Student: Which surface does this 67-residue minibinder cover on its target, an Archease domain-containing protein from Eubacteriales?

Target: MRRYSYLEHICDIRLKVEADSMEELFKAALDGMNSIIAGGAAEGLPESFERRICVESMDYTCLLVDFLSEVLLLTHSHYNIFSRIEIESLSSSRLEAVLHGRRVEEFDEDIKAVTYHEAEVVKNSQGNYESVIVFDI

Starting binder: DEFLEILLRMHEHLQRQAYRRLRRLRDDDDDDDDDDDYDDLVDRIMRWYRKNAEALTELAKRRAARQ

The predicted pose of the binder on its target:
């Protein structure tokens, strides 16, 4: 007897974000990532967890990806959706903020990694900042 | 030469980020009672590292070409 099968493959999700300021771009990316992970399941749940973060990176593009990666790790570590962020400082190389999380029982999607693929923070023809973020599922 | 410098800096950054995250997990293991959670989080950090190491050559090419 011989057997083989093709196992389920992993798909990527491509999120596009656009905002009129860099702080709003980071918040839009956070909202988009949380929507993939939990949809609307955290809405109305109490904020019961808080975590300070400091993220340092090479430029705004890498900082955005590294920020989302940090939040994703914290999300899985604490089973919290960090739906609100208080940004204390943001530069091209550094973000300091406080995340506020809501405890959840389960996730809709299991994002495995936030990747640098296709990520590029640019100013578009509308004068807004935008980027694509590719999630490994 | 500019491409190589960018690529090397990106690889160093990726290694530093992975190390920081792994160290923080070790320092925080007192909060969780389950070794399965620790192993899963290590696996997630290492997958992040692997996927992004694959991306760095093309990203560095794009940046070298812009400047």
């Amino acid at each position: 007897m011989r057997r083989y099968s093709y196992l389920e493959h992993i798909c990527d999700i491509r999120l596009k974000v656009e905002a009129d300021s860099m702080e709003e771009l980071f918040k839009a990316a956070l909202d988009g990532m949380n929507s993939i992970i939990a949809g609307g399941a955290a809405e109305g749940l109490p904020e019961s967890f808080e975590r300070r973060i400091c993220v340092e990176s090479m430029d705004y593009t890498c900082l955005l990806v590294d920020f989302l990666s940090e939040v994703l790790l914290l999300t899985h570590s604490h089973y919290n959706i960090f739906s609100r962020i208080e940004i204390e400082s943001l530069s091209s190389s550094r973000l300091e903020a406080v995340l506020h999380g809501r405890r959840v029982e389960e996730f809709d999607e299991d994002i495995k990694a936030v990747t640098y693929h296709e990520a590029e923070v640019v100013k578009n023809s509308q004068g807004n900042y935008e980027s694509v973020i590719v999630f490994d599922i | 030469d500019e491409f190589l410098e960018i690529l090397l800096r990106m690889h160093e950054h990726l290694q530093r980020q992975a190390y920081r995250r792994l160290r923080r997990l070790r320092d925080d293991d007192d909060d969780d009672d389950d070794d399965d959670d620790y192993d899963d989080l290590v696996d997630r950090i290492m997958r992040w590292y692997r996927k992004n190491a694959e991306a760095l050559t093309e990203l560095a090419k794009r940046r070298a070409a812009r400047q």

Tutor: Its two helices cover a target helix bearing Asp66, Glu70, Leu73 and His76, a strand around Val114, and loops carrying Met58 and Tyr116. All structures and binding outcomes here are computed predictions, not measurements.

Student: What does the binder mutant p.Arg21His + p.Asp28Glu + p.Asp29Phe do?

Tutor: Arg21 forms a salt bridge with target Glu70, hydrogen-bonds to the Asp66 backbone and touches Leu73. Binder Asp28 grazes target Arg51, while Asp29 has no steady partner. The mutant ranks far worse and cannot be placed confidently, so contacts offer no explanation. The starting design remains our template, the best design so far.

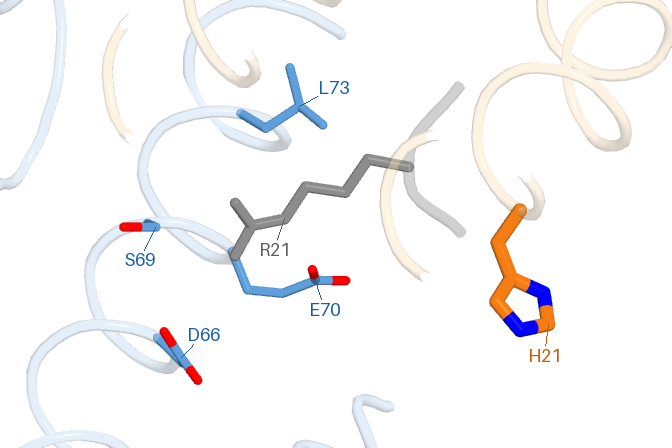
Here p.Arg21His is overlaid on the template pose, with the old side chain gray, the new one orange, and target Asp66, Ser69, Glu70 and Leu73 blue. Throughout, dashed lines are the polar contacts of just the one model drawn; the text goes by what most predictions agree on, which may be fewer bonds.

Student: And p.Arg21His + p.Arg24Met + p.Leu59Met?

Tutor: Both arginines pair with target Glu70, and Leu59 rests on target Tyr116. This set is expected to help and becomes the template. His21 lies against target Ser69, Glu70 and Leu73, Met24 against Glu70 and Leu74, and Met59 against Thr61 and Tyr116. Broader packing may outweigh the lost salt bridges. Evidently His21 is acceptable in this company.

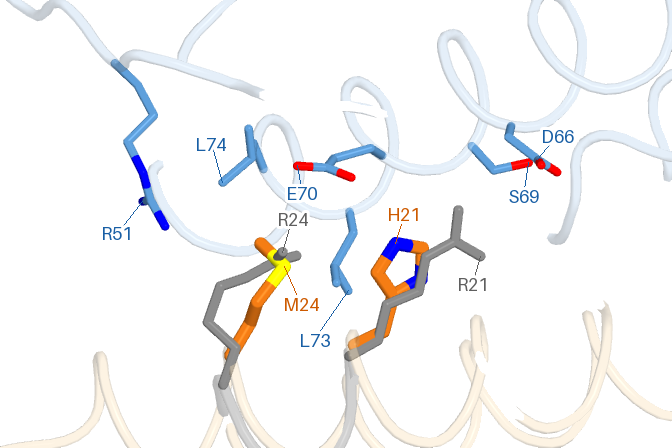
Mutations p.Arg21His + p.Arg24Met appear with target Ser69, Glu70, Leu73 and Leu74.

Student: What about p.Arg20Tyr + p.Met24Lys + p.Asn52Gln?

Tutor: Arg20 pairs with target Glu70, and Met24 covers Glu70 and Leu74. Asn52, in the second helix, hydrogen-bonds to the target backbone at Val114 and Tyr116. The modelled interaction gets much weaker, with no reliable pose. Backbone bonds demand precise reach, so the longer glutamine may fit poorly, though either other mutation could be responsible.

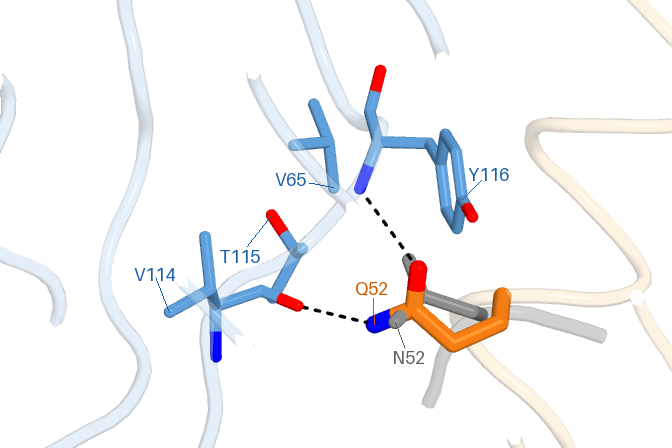
Mutation p.Asn52Gln is shown with target Val114, Thr115 and Tyr116.

Student: How does p.Arg20Lys + p.Asp37His fare?

Tutor: Arg20 has that salt bridge, while Asp37 lacks a steady contact. The mutant ranks better and is carried forward. Lys20 keeps the bridge and adds a hydrogen bond to the target's Cys54 backbone. His37 bonds to the backbone of target His76 and touches Ser77. Either new attachment could explain the gain, and binder Asp28 also picks up a bond to target His78.

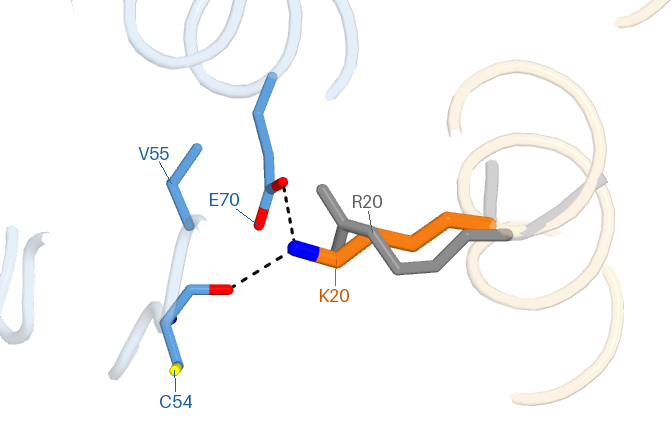
Mutation p.Arg20Lys is drawn beside target Cys54, Val55 and Glu70.

Student: What happens with p.Gln17Thr + p.Asp29Phe + p.Leu56Ala?

Tutor: Gln17 leans on target Asp66 and Leu56 on target Tyr116, while Asp29 sits unengaged in the binder's loop. This is expected to be a stronger binder, and it becomes the template. Thr17 and Ala56 largely withdraw, but Phe29 meets target Ser77, and binder Leu14 and His37 gain target Tyr116 and Tyr79, respectively. That packing plausibly compensates. With His21 and Phe29 both accepted, suspicion for the first mutant falls on Glu28, or on that particular combination.

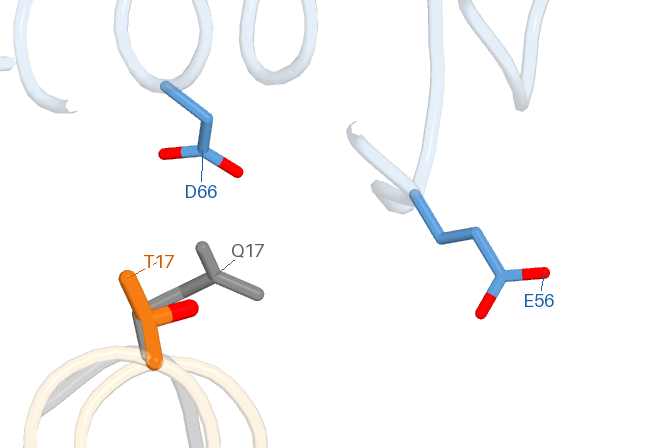
Mutation p.Gln17Thr appears with target Glu56 and Asp66.

Student: And p.Asp1Asn + p.His13Asn + p.Arg47Tyr?

Tutor: Asp1 has no lasting contact, His13 hydrogen-bonds to target Ser57 and Asp66, and Arg47 touches target Lys112 and pairs with Asp136. The ranking is about the same, so the template stays. Asn13 keeps both bonds and adds target Tyr116, while Tyr47 replaces the salt bridge with a hydrogen bond and packing. These may be even trades.

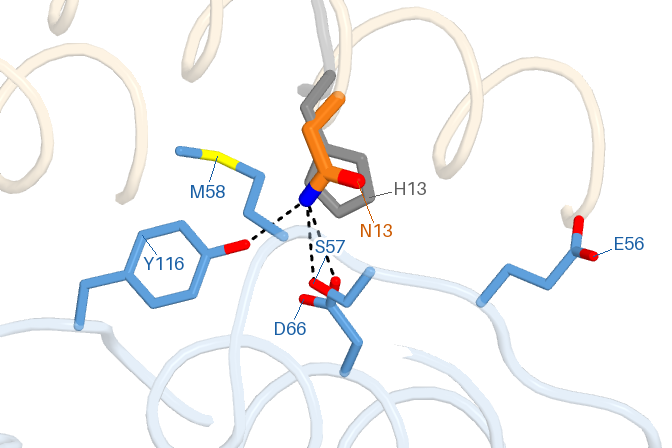
Mutation p.His13Asn is shown among target Ser57, Met58, Asp66 and Tyr116.

Student: What does p.Arg44Pro + p.Arg63Tyr do?

Tutor: Arg44 pairs with target Asp110 and hydrogen-bonds to His76 and the Ile111 backbone. Binder Arg63 pairs with target Asp59. The change is predicted to weaken binding. Pro44 merely brushes target Lys112, and Tyr63 holds Asp59 without a charge pair. Losing the Arg44 network probably matters, and proline may also distort the second helix.

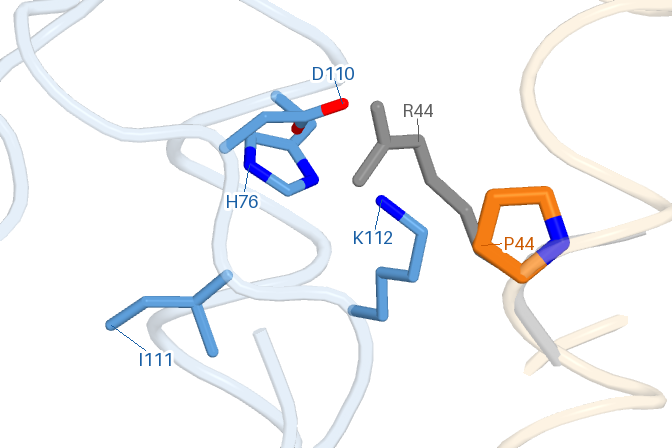
Mutation p.Arg44Pro is drawn with target His76, Asp110, Ile111 and Lys112.

Student: How about p.Thr17Tyr + p.His37Met + p.Arg44Tyr?

Tutor: Thr17 skims target Asp66, His37 contacts target His76, Ser77 and Tyr79, and Arg44 holds the network just described. This mutant ranks far worse, and its placement is uncertain. Methionine cannot reproduce histidine's hydrogen bonding, nor tyrosine arginine's charge, so two anchors may disappear together.

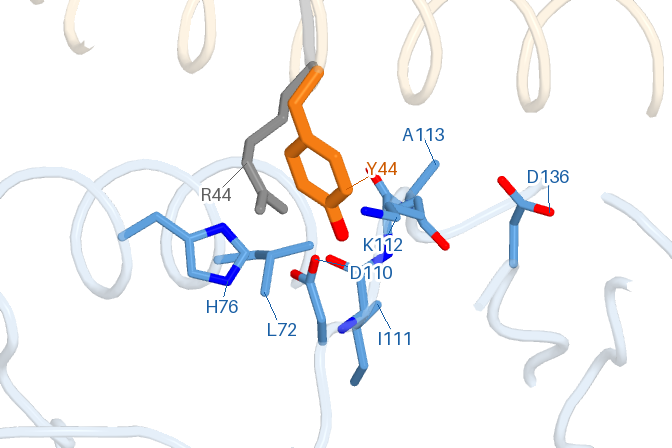
Mutation p.Arg44Tyr is overlaid on the template pose near target His76, Asp110 and Lys112.

Student: And p.Arg9Tyr + p.Leu41Gln + p.Ala55Lys?

Tutor: Arg9 scarcely reaches target Met58, Leu41 lies on target His76 and Ser77, and Ala55 sits against target Tyr116 and His117. These mutations are expected to hurt greatly. Tyr9 settles on Met58, but binder Met10 and His13 lose it. Gln41 retains only His76, and Lys55 only His117. Tyrosine may displace its neighbours, and long polar side chains may suit the other two sites poorly.

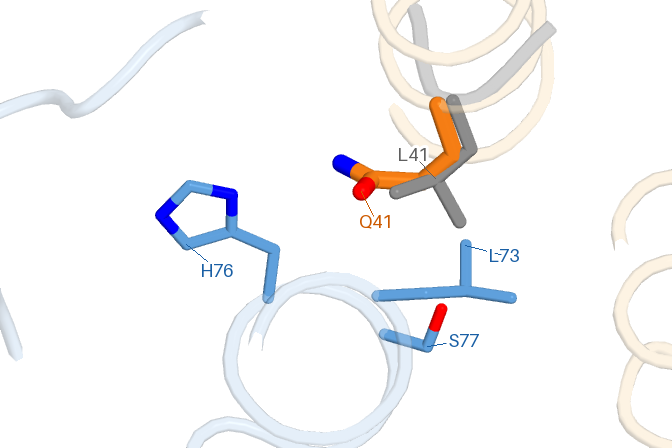
Mutation p.Leu41Gln appears with target Leu73, His76 and Ser77.

Student: What comes of p.Leu14Val + p.Arg62Ala?

Tutor: Leu14 touches target Tyr116, and Arg62 bonds to the target's Ala119 backbone. Predicted binding is essentially unchanged, and the template is kept. Val14 still reaches Tyr116, while Ala62 loses contact, suggesting that this bond near the helix end contributes little.

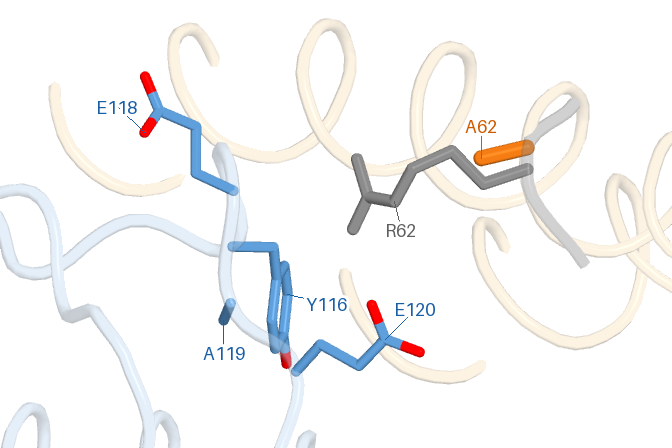
Mutation p.Arg62Ala is shown with target Tyr116, Ala119 and Glu120.

Student: What about p.Arg44Lys + p.Arg47Asn + p.Lys51Pro?

Tutor: All three form salt bridges, Arg44 with target Asp110 and the others with Asp136. The modelled interaction gets weaker. Lys44 preserves its bridge but lacks arginine's hydrogen bonds, and both bridges to Asp136 vanish. Those losses, or proline within a helix, could account for it.

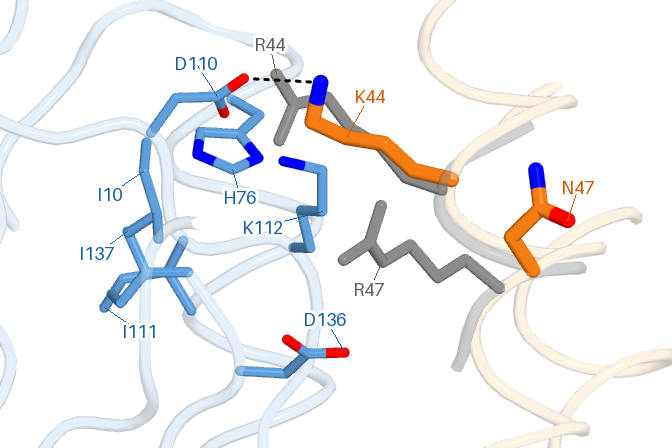
Mutations p.Arg44Lys + p.Arg47Asn appear with target His76, Asp110, Lys112 and Asp136.

Student: And p.Met10Leu + p.His13Asn?

Tutor: Both residues touch target Met58, and His13 bonds to target Ser57 and Asp66. The mutant ranks about level with the template and is not adopted. Leu10 keeps Met58, and Asn13 again bonds to Ser57, Asp66 and Tyr116. Each replacement seems to preserve the chemistry that counts.

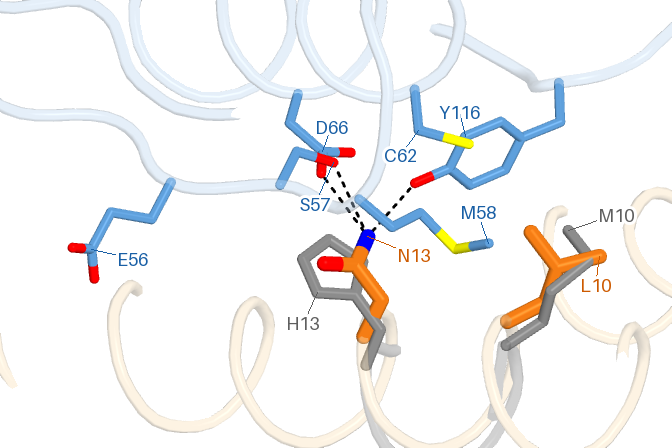
Mutations p.Met10Leu + p.His13Asn are drawn with target Ser57, Met58, Asp66 and Tyr116.

Student: How does p.Leu25Lys + p.Phe29Met compare?

Tutor: Leu25 rests on target Leu73, and Phe29 on target Ser77. This is expected to be a much weaker binder, with no dependable pose. Placing a charge against hydrophobic Leu73 is a plausible cost, although the loss of the aromatic ring cannot be separated from it.

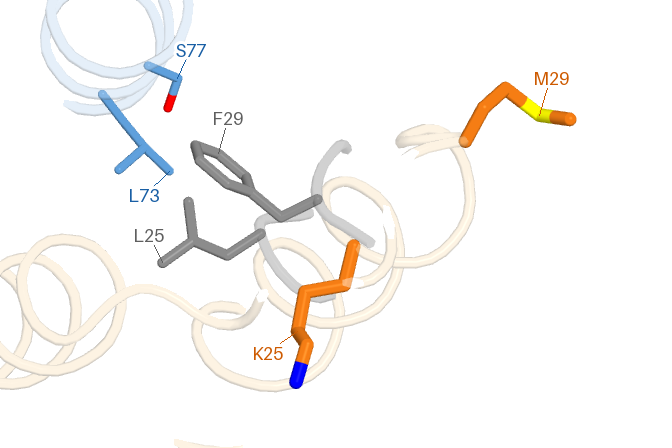
Mutations p.Leu25Lys + p.Phe29Met are overlaid on the template pose beside target Leu73 and Ser77.

Student: What does p.Met10Leu + p.His21Phe + p.Ile45Val do?

Tutor: Met10 contacts target Met58, His21 target Ser69 and Leu73, and Ile45 that same leucine. The set is predicted to weaken binding sharply, leaving the new contacts uncertain. Since Leu10 is tolerated alongside Asn13, the likelier trouble is around Leu73, where phenylalanine adds bulk and valine shortens the reach.

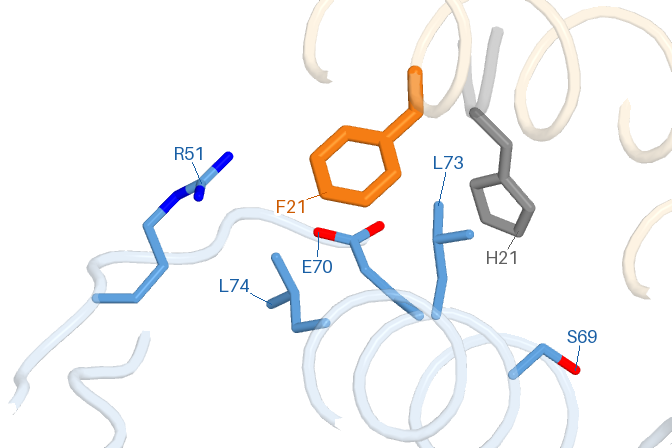
Mutation p.His21Phe is superimposed on the template pose near target Ser69, Glu70 and Leu73.

Student: And p.Asp28Val + p.Arg47Trp?

Tutor: In this template, Asp28 forms a salt bridge with target Arg51 and a hydrogen bond with His78. Binder Arg47 pairs with target Asp136. The mutant ranks far worse, and no clear arrangement emerges. Both charge pairs are necessarily lost. Since position 47 accepts tyrosine in another mutant, losing Asp28 looks suspect, though tryptophan's size could also matter.

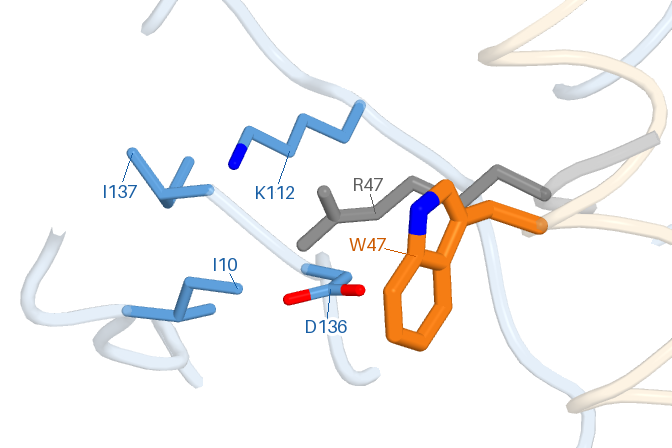
Mutation p.Arg47Trp is shown with target Ile10, Lys112, Asp136 and Ile137.

Student: What happens with p.Arg9Met + p.Asn52His + p.Arg63Lys?

Tutor: Arg9 grazes target Met58, Asn52 bonds to the target backbone at Val114 and Tyr116, and Arg63 pairs with target Asp59. The modelled interaction gets far weaker. Met9 and Lys63 behave like their predecessors, but His52 loses the Tyr116 bond, and binder Leu25 and Phe29 lose their packing. This points again to a tight fit at position 52, without isolating it.

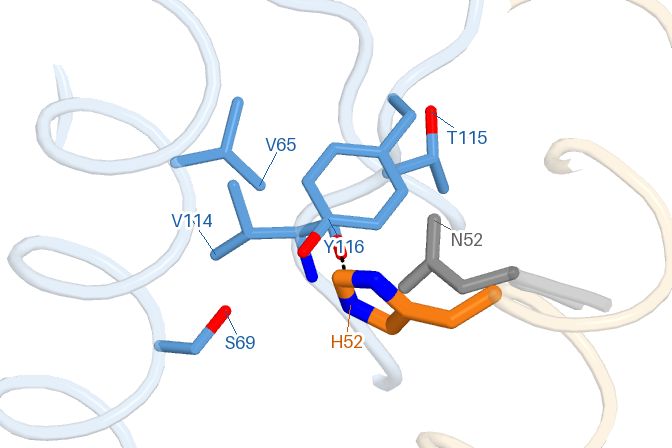
Mutation p.Asn52His appears with target Val114, Thr115 and Tyr116.

Student: How about p.Asp30Gly + p.Asp31Asn?

Tutor: Neither loop residue steadily touches the target. The pair is expected to make little difference, so the template stands. The replacements are equally unengaged, which probably explains why removing two charges matters so little.

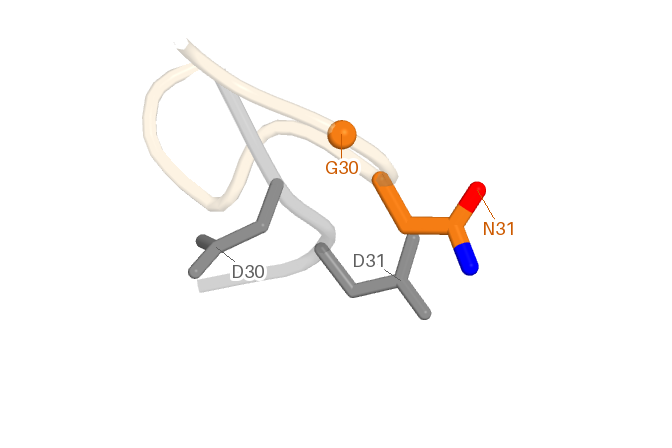
Mutations p.Asp30Gly + p.Asp31Asn are shown with no target residue near enough to draw.

Student: And p.His13Phe + p.Phe29Leu + p.Arg44Lys?

Tutor: His13 bonds to target Ser57 and Asp66, Phe29 touches target Ser77, and Arg44 links target His76, Asp110 and Ile111. The combination is expected to hurt badly and yields no trustworthy pose. Unlike asparagine, phenylalanine cannot keep the hydrogen bonds at position 13, and lysine probably replaces Arg44 only in part.

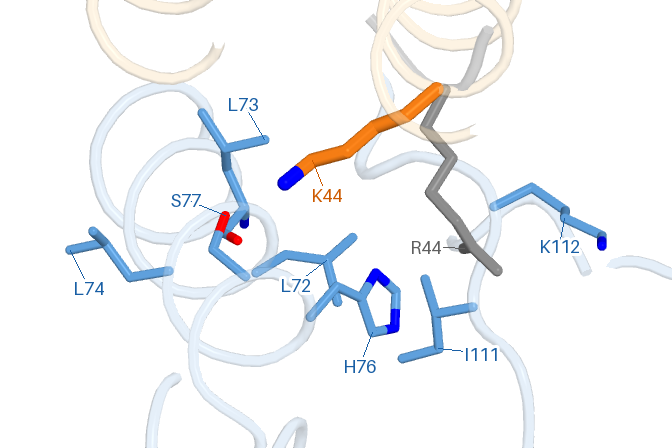
Mutation p.Arg44Lys is overlaid on the template pose near target His76, Ile111 and Lys112.

Student: Which design is best overall?

Tutor: The template carrying p.Gln17Thr + p.Arg20Lys + p.Arg21His + p.Arg24Met + p.Asp29Phe + p.Asp37His + p.Leu56Ala + p.Leu59Met. It ranks far better than the start, and its interface is confidently predicted.

Final binder: DEFLEILLRMHEHLQRTAYKHLRMLRDDFDDDDDDDHYDDLVDRIMRWYRKNAEAATEMAKRRAARQ

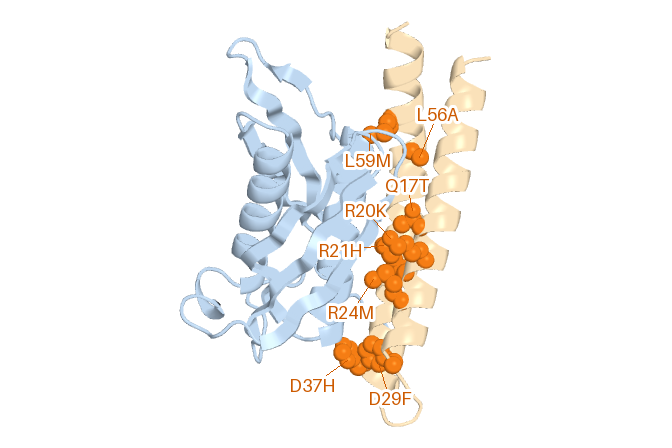
The final complex shows the target in pale blue and the binder in pale orange, with side chains that differ from the start as orange spheres.

Student: So what does this target want from a binder?

Tutor: The predictions favor close, uncharged packing around target Leu73, supplied by binder His21, Met24, Leu25 and Ile45, with Phe29, His37 and Leu41 extending it over target Ser77. Binder Leu14, Ala55 and Met59 give target Tyr116 nonpolar company.

They also favor accurately placed polar groups. Binder Trp48 and Asn52 bond to the target backbone, and position 13 takes histidine or asparagine. Binder Lys20, Arg44 and Lys51 offer positive charges to target Glu70, Asp110 and Asp136, while binder Asp28 complements target Arg51.

Because the mutations come in groups, individual roles remain inferences. Binder positions 30, 31 and 62 appear forgiving. The predictions argue against proline in the second helix, new charge or bulk beside target Leu73, and replacing binder Asp28, Arg44 or Asn52, even with a close chemical relative.